# Sequence variants of a minibinder against phenol hydroxylase P2 protein

The target is the phenol hydroxylase P2 protein from Bacillales.

Target sequence: MAVVGERSRYVGVDLTNGHVTDAVIESVEQDNPSAKITRFPGYAKVEAIEKLVINRETVEEALGEEWDTEDLQLIVTSYYGFIREWDDDQIIIQWDNV

Starting binder sequence: SLAYGRRVIQLLLSAFRFYVEDFKNPAEVRRATRAFRDFLGNELPRAFREFLKGPQNKKARLRFIVAAARRLERILREAQQ

Backbone model:
């Protein structure tokens, strides 16, 4: 039994409501098989098991316009996990130790 | 701006709490908490002041938050050793 911390295996972000958040959710649901979206009055909790990937290309497809991954900072209110990658093409938040 | 700095601290706090909830050894939690407090009280304010002296465009903000997140990751890993 090498794996521990079962209740903390979801990683993710909380995003303020808005059309960019809706596009990010669509991207996440397309690109993350374990995606779990929970909507609250002021924000959405966007999670995936152990690894969350947000791909610029699929966010742009959902938005219908160009989008910079750096602009995720404008809508993120919390994050859960470790930032593995945040470059021009994708953001990866991952449960560490892999 | 001070608002951005506050947002970065809030983001780092959420990540710290999330990770340490799974620590099983109280000594690891104490080491992580001590190092994180020192980071927030000393290293991060110094880095933030340097950030404010340069261009505060999107890339500079991203570099700042990613560097801070990397430091948090190191603190957590070292606490578990």
């Amino acid at each position: 039994m090498a794996v521990v911390g079962e209740r903390s295996r979801y990683v993710g972000v909380d995003l303020t409501n808005g059309h960019v958040t809706d596009a990010v959710i669509e991207s996440v649901e397309q690109d993350n098989p374990s995606a779990k979206i929970t909507r609250f009055p002021g924000y959405a909790k966007v999670e995936a098991i152990e690894k969350l990937v947000i791909n610029r290309e699929t966010v742009e497809e959902a938005l219908g316009e160009e989008w910079d991954t750096e602009d995720l900072q404008l809508i993120v209110t919390s994050y859960y996990g470790f930032i593995r990658e945040w470059d021009d093409d994708q953001i990866i938040i991952q449960w560490d130790n892999v | 701006s001070l608002a951005y700095g506050r947002r970065v601290i809030q983001l780092l706090l959420s990540a710290f709490r999330f990770y340490v909830e799974d620590f099983k050894n109280p000594a690891e939690v104490r080491r992580a908490t001590r190092a994180f407090r020192d980071f927030l009280g000393n290293e991060l304010p110094r880095a933030f002041r340097e950030f404010l002296k340069g261009p505060q465009n999107k890339k500079a903000r991203l570099r700042f938050i990613v560097a801070a997140a990397r430091r948090l990751e190191r603190i957590l890993r070292e606490a578990q050793q």

All structures are computer models, and every effect on binding is predicted from those models rather than measured.

## 1. Ser14 to Leu

Swapping Ser14 to Leu in the binder's first helix gives a poorer predicted binder than the starting design, which serves as the first template. Ser14 rests against target Ser78 and hydrogen bonds to the backbone of target Tyr79. The variant cannot be placed reliably on the target, so its contacts are unknown. Leucine lacks the hydroxyl for that bond and may be too bulky so near the strand.

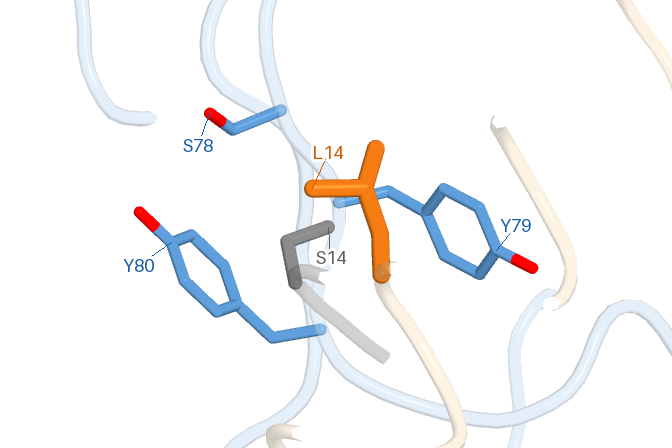
Binder Ser14 to Leu beside target Ser78, Tyr79 and Tyr80, with the old side chain in gray, the new one in orange and target residues in blue. Each close-up shows one of several predicted models, with close polar atoms joined by dashes; only those that persist from model to model count as bonds in the text.

## 2. Lys24 to Glu

Changing binder Lys24 to Glu leaves the prediction about level, and the template is kept. Neither side chain at this loop position holds a lasting contact with the target, which may be why charge reversal is tolerated. Binder Phe18 and Asp22 gain contacts with target Arg9, including a salt bridge from Asp22, without evident benefit.

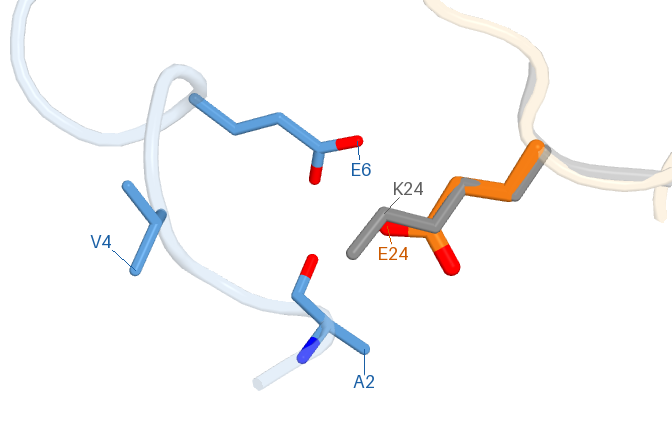
Binder Lys24 to Glu, shown with target Ala2, Val4 and Glu6.

## 3. Leu12 to Trp

The swap of binder Leu12 to Trp is disfavored by the calculation and is not retained. Leu12, in helix 1, only grazes target Tyr79. The model finds no dependable binding arrangement for the variant, so the cause is uncertain, although a large indole ring may fit poorly at this edge of the interface.

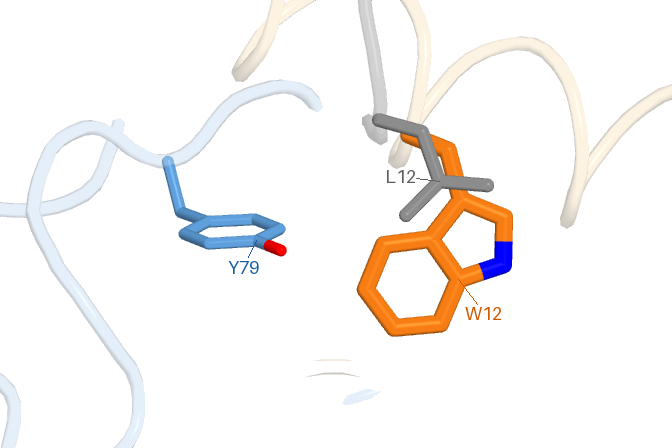
Binder Leu12 to Trp next to target Tyr79.

## 4. Lys24 to Asn and Ala69 to Arg

With binder Lys24 changed to Asn and Ala69 to Arg, the variant comes out far behind in the prediction, and both swaps are dropped. In the template, Lys24 has no stable partner, while Ala69 in helix 3 lies against target Ile83. The variant has no trustworthy bound model. A long, charged side chain in a close hydrophobic contact is the likelier problem, but neither swap is tested alone.

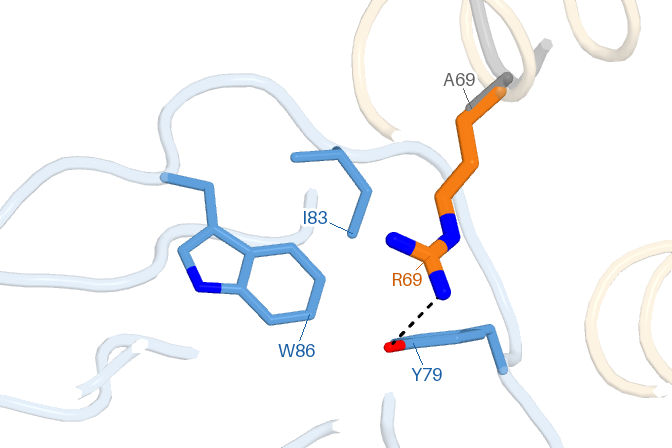
Binder Ala69 to Arg, shown with target Tyr79, Ile83 and Trp86.

## 5. Asp22 to His and Leu62 to Val

Together, the binder swaps Asp22 to His and Leu62 to Val are expected to enhance affinity greatly, and this variant becomes the template. Asp22 hydrogen bonds to target Ser8 and lies against Ser8 and Trp95, whereas His22 sits against target Arg9 and Trp95. In helix 3, Val62 keeps the contacts that leucine makes with target Glu70 and Trp86.

Elsewhere, binder Tyr19 gains a hydrogen bond to the backbone of target Asp96, binder Tyr19 and Phe23 reach target Val98, and binder Tyr4 loses its hydrogen bond to target Gln73. An imidazole ring may suit the Trp95 surface better than a carboxylate, and the smaller valine may let helix 3 settle more comfortably. Their contributions cannot be separated.

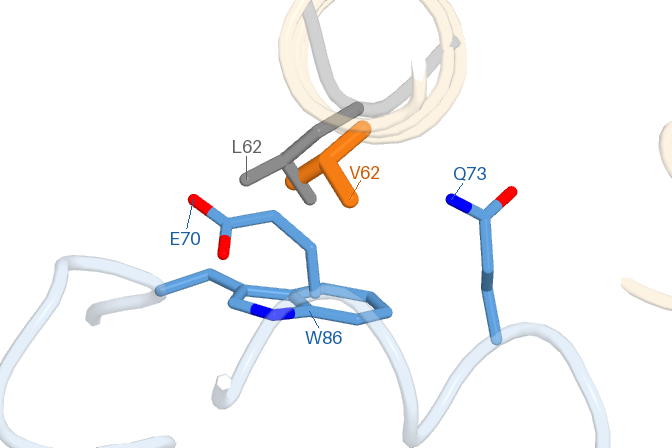
Binder Leu62 to Val, shown with target Glu70, Gln73 and Trp86.

## 6. Phe23 to Ile and Gln80 to Val

The calculation is largely indifferent to binder Phe23 to Ile combined with Gln80 to Val, so the template stands. Both original residues touch target Val98, and Gln80 also hydrogen bonds to its backbone. Ile23 only brushes that residue, while Val80 keeps the packing without the bond. The contacts at this end of the target therefore appear to count for little.

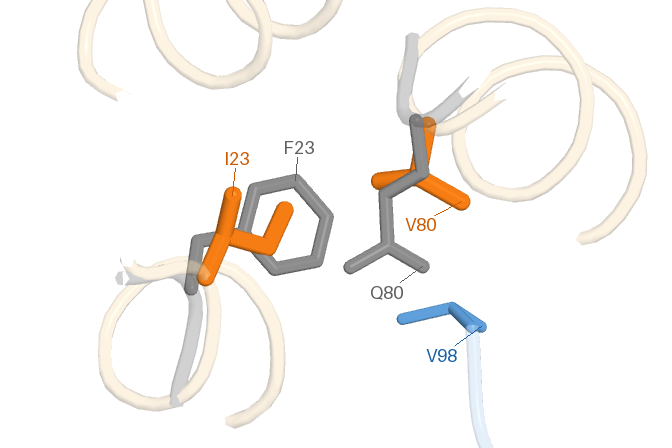
Binder Gln80 to Val and Phe23 to Ile around target Val98.

## 7. Tyr19 to Glu

Binder Tyr19 to Glu is expected to reduce affinity and is not carried forward. From helix 1, the tyrosine covers target Gly81, Phe82, Trp95 and Val98 and hydrogen bonds to the Asp96 backbone. Glutamate retains only the Phe82 contact.

Helix 3 is also affected. Binder Glu73 trades its bond to the target Ile83 backbone for a salt bridge with target Arg84, and binder Arg70 comes close to that same positive charge. Binder Phe23 and Arg77 lose contact with target Val98 and Phe82, respectively. The penalty may reflect this wider rearrangement as much as the missing ring.

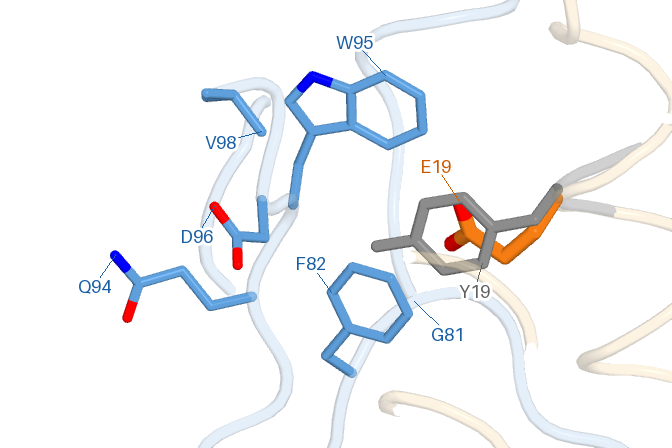
Binder Tyr19 to Glu, shown with target Gly81, Phe82, Trp95, Asp96 and Val98.

## 8. Arg7 to Gln

The variant with binder Arg7 changed to Gln comes out ahead in the prediction and replaces the template. Both residues hydrogen bond from helix 1 to the backbone of target Gln73 and Val76, but glutamine also bonds to the Gln73 side chain. Its amide can both donate and accept hydrogen bonds, which plausibly suits this neutral polar site. Target Gln73 also gains packing from binder Tyr4 and a hydrogen bond from binder Arg61, while binder Gln80 loses its bond to target Val98.

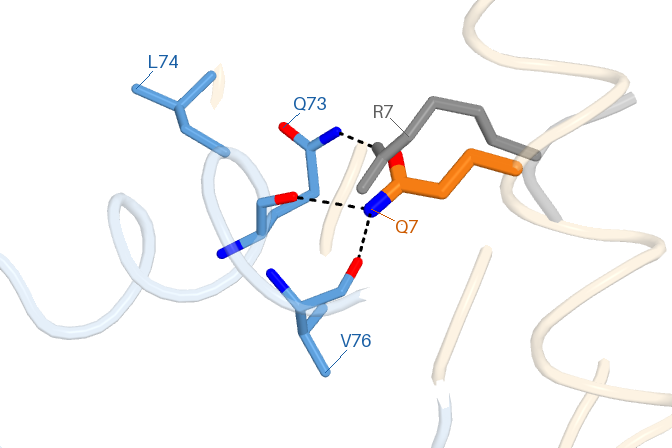
Binder Arg7 to Gln beside target Gln73, Leu74 and Val76.

## 9. Tyr19 to Asp

Predicted binding is about the same after swapping binder Tyr19 to Asp, and the template keeps its tyrosine. Aspartate touches only target Phe82, giving up Gly81, Trp95 and the bond to the Asp96 backbone. Binder Leu76 also loses contact with target Phe82. The contacts do not explain why these losses cost so little.

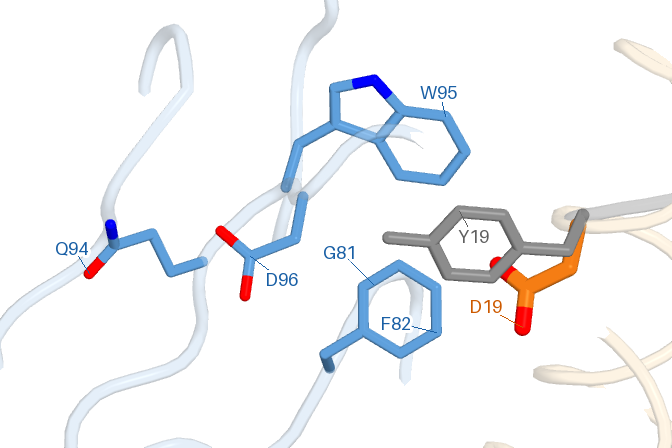
Binder Tyr19 to Asp, shown with target Gly81, Phe82, Trp95 and Asp96.

## 10. Phe18 to Met

Changing binder Phe18 to Met yields a much poorer predicted binder, and the swap is discarded. The phenyl ring in helix 1 spans target Tyr80, Gly81 and Trp95, whereas methionine reaches only Tyr80. Binder Ala15 loses its main-chain hydrogen bond with target Tyr79, and binder Tyr19 loses its contacts with target Gly81 and Asp96. A flat, rigid ring probably fills the space over the glycine and steadies the helix in a way that a flexible chain cannot.

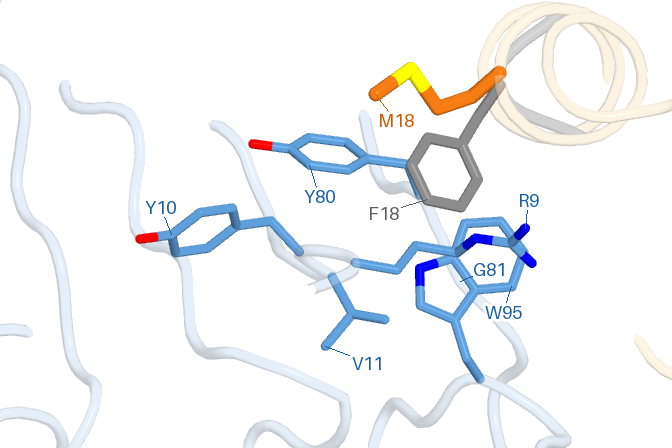
Binder Phe18 to Met among target residues including Tyr80, Gly81 and Trp95.

## 11. Tyr19 to Glu on the Gln7 template

Made on the template that now carries Gln7, binder Tyr19 to Glu comes out about even in the prediction and is not adopted. Glu19 touches target Phe82 and this time forms a salt bridge with target Arg9. That pairing may offset the loss of the tyrosine's other contacts, along with those of binder Phe18 and His22 with target Trp95 and of binder Leu76 with target Phe82. However, aspartate is tolerated without such a bridge, so this template may simply depend less on Tyr19.

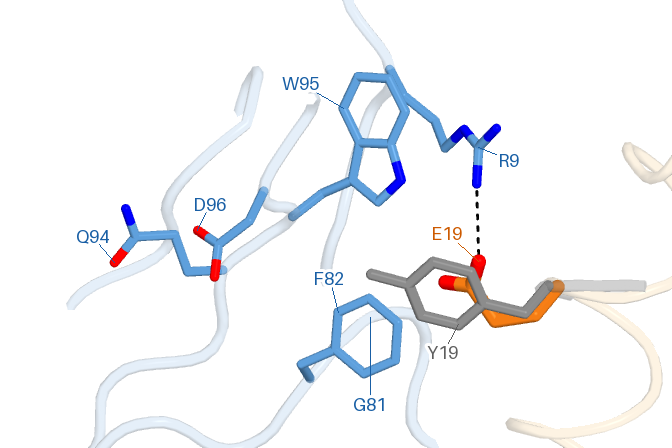
Binder Tyr19 to Glu, shown with target Arg9, Gly81, Phe82 and Trp95.

## 12. Leu76 to Tyr

The calculation favors binder Leu76 to Tyr, which joins the template. Leucine at this helix 3 position touches only target Phe82, while tyrosine reaches both Phe82 and Trp95. The larger ring likely covers this aromatic patch more fully. Nearby, the hydrogen bond from binder Tyr19 moves from the backbone of target Asp96 to that of Gly81.

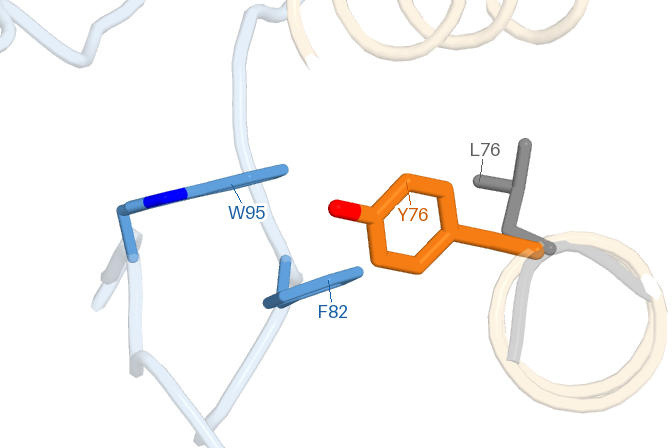
Binder Leu76 to Tyr beside target Phe82 and Trp95.

## 13. Ala15 to Phe and Lys58 to Arg

Pairing binder Ala15 to Phe with Lys58 to Arg is strongly disfavored by the calculation, and neither swap is kept. Phe15 still touches target Tyr79 but lacks the main-chain hydrogen bond that Ala15 makes with it. Arg58 preserves the lysine's salt bridges to target Asp68 and Asp71 and its contact with Glu70, and adds packing against Asp71.

Binder Tyr4 loses its contact with target Gln73, binder Gln7 its bond to that side chain, and binder Tyr19 its contact with target Trp95. The pattern suggests that the phenyl ring pushes helix 1 away, although a cost from Arg58 is not excluded.

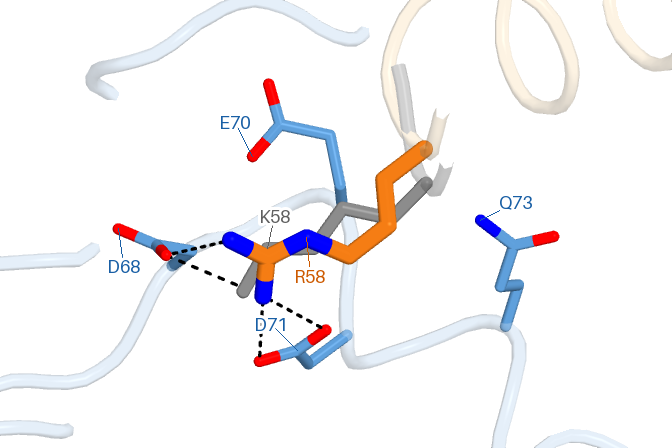
Binder Lys58 to Arg, shown with target Asp68, Glu70, Asp71 and Gln73.

## 14. Ala15 to Ile

On its own, binder Ala15 to Ile is expected to reduce affinity sharply, so alanine stays. Isoleucine contacts target Tyr79, but the main-chain hydrogen bond is again absent. Binder Tyr4 parts from target Gln73, and binder Gln7 loses its bonds to the Gln73 side chain and the target Val76 backbone. This single swap supports the inference that position 15 must be small for the helix to lie close to the strand.

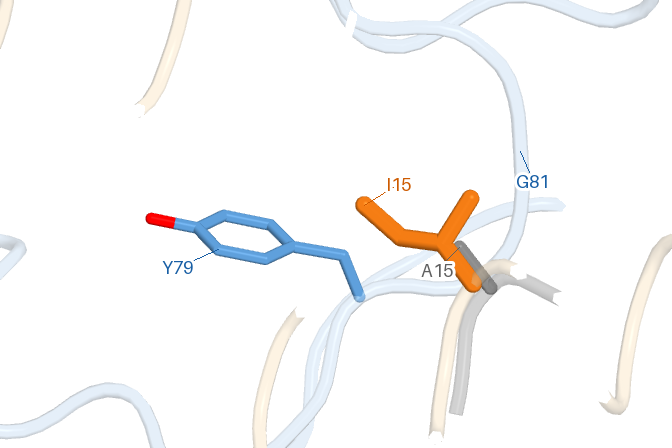
Binder Ala15 to Ile beside target Tyr79 and Gly81.

## 15. Arg70 to His

Binder Arg70 to His makes little difference to predicted affinity, leaving the template unchanged. Arginine hydrogen bonds from helix 3 to the backbone of target Ile83 and Arg84, and histidine keeps only the Ile83 bond. One such bond appears to be enough here.

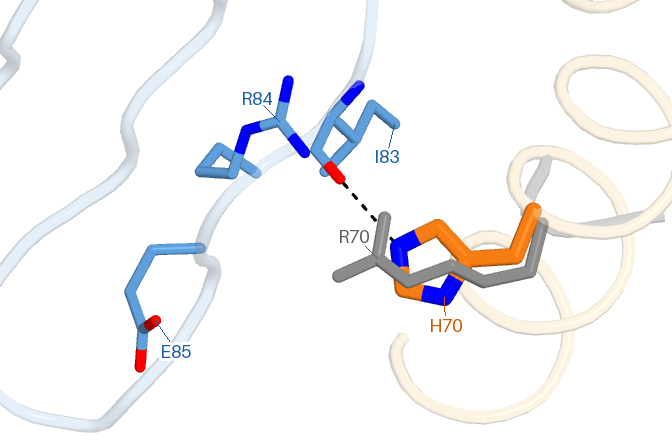
Binder Arg70 to His, shown with target Ile83, Arg84 and Glu85.

## 16. Tyr4 to Phe and Gln10 to Leu

A variant combining binder Tyr4 to Phe and Gln10 to Leu is neither favored nor disfavored by the calculation and is set aside. Phe4 lies against target Gln73 as tyrosine does, suggesting that the hydroxyl is dispensable. Gln10 skims target Thr77 and Ser78, and Leu10 skims only Thr77. New contacts from binder Ile65 to target Gln73 and Trp86 bring no net gain.

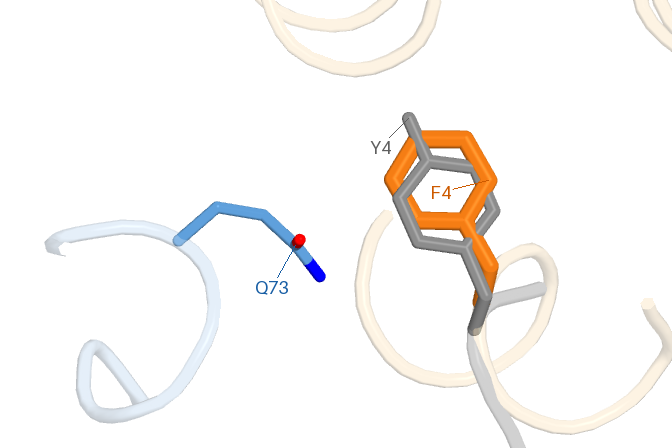
Binder Tyr4 to Phe next to target Gln73.

## 17. Gln10 to Arg

Swapping binder Gln10 to Arg gives a comparable predicted binder, and the template is retained. Arginine makes only glancing contact with target Thr77, consistent with a peripheral position that accepts varied chemistry. Target Gln73 gains packing from binder Ile65 and loses its hydrogen bond with binder Arg61.

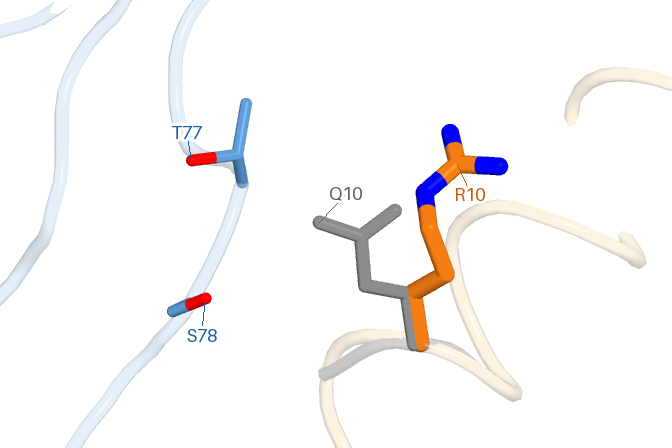
Binder Gln10 to Arg beside target Thr77 and Ser78.

## Final design and target preferences

The best design overall is variant 12, which carries Arg7 to Gln, Asp22 to His, Leu62 to Val and Leu76 to Tyr. It comes out far ahead of the starting design in the prediction, and its interface is modelled with confidence.

Final binder sequence: SLAYGRQVIQLLLSAFRFYVEHFKNPAEVRRATRAFRDFLGNELPRAFREFLKGPQNKKARVRFIVAAARRLERIYREAQQ

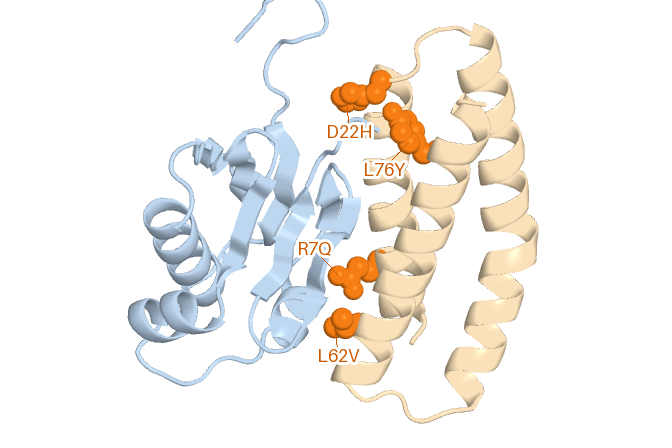
The final complex, with the target in pale blue, the binder in pale orange and the side chains that differ from the start as orange spheres.

The predictions favor a binder whose first helix lies close along target Val76 to Gly81. Binder Leu11 supplies hydrophobic packing, and the small Ser14 and Ala15 allow hydrogen bonds to the target Tyr79 backbone. At position 7, a neutral amide that engages target Gln73 is preferred to arginine. The patch formed by target Tyr80, Gly81, Phe82 and Trp95 favors rings, most clearly binder Phe18 and Tyr76. His22 also sits there, although its benefit is seen only together with Val62, and the need for Tyr19 varies with the template.

On helix 3, the favored design sets the compact binder residues Val62, Val66 and Ala69 against target Trp86 and Ile83. Binder Lys58 and Lys59 meet the acidic target residues Asp68, Glu70, Asp71 and Asp88, although no variant tests removing these charges. Binder positions 4, 10, 23, 24, 70 and 80 tolerate at least one alternative. The predictions argue against bulky residues at positions 14 and 15, tryptophan at 12, loss of the ring at 18 and, less certainly, a long charged side chain at 69.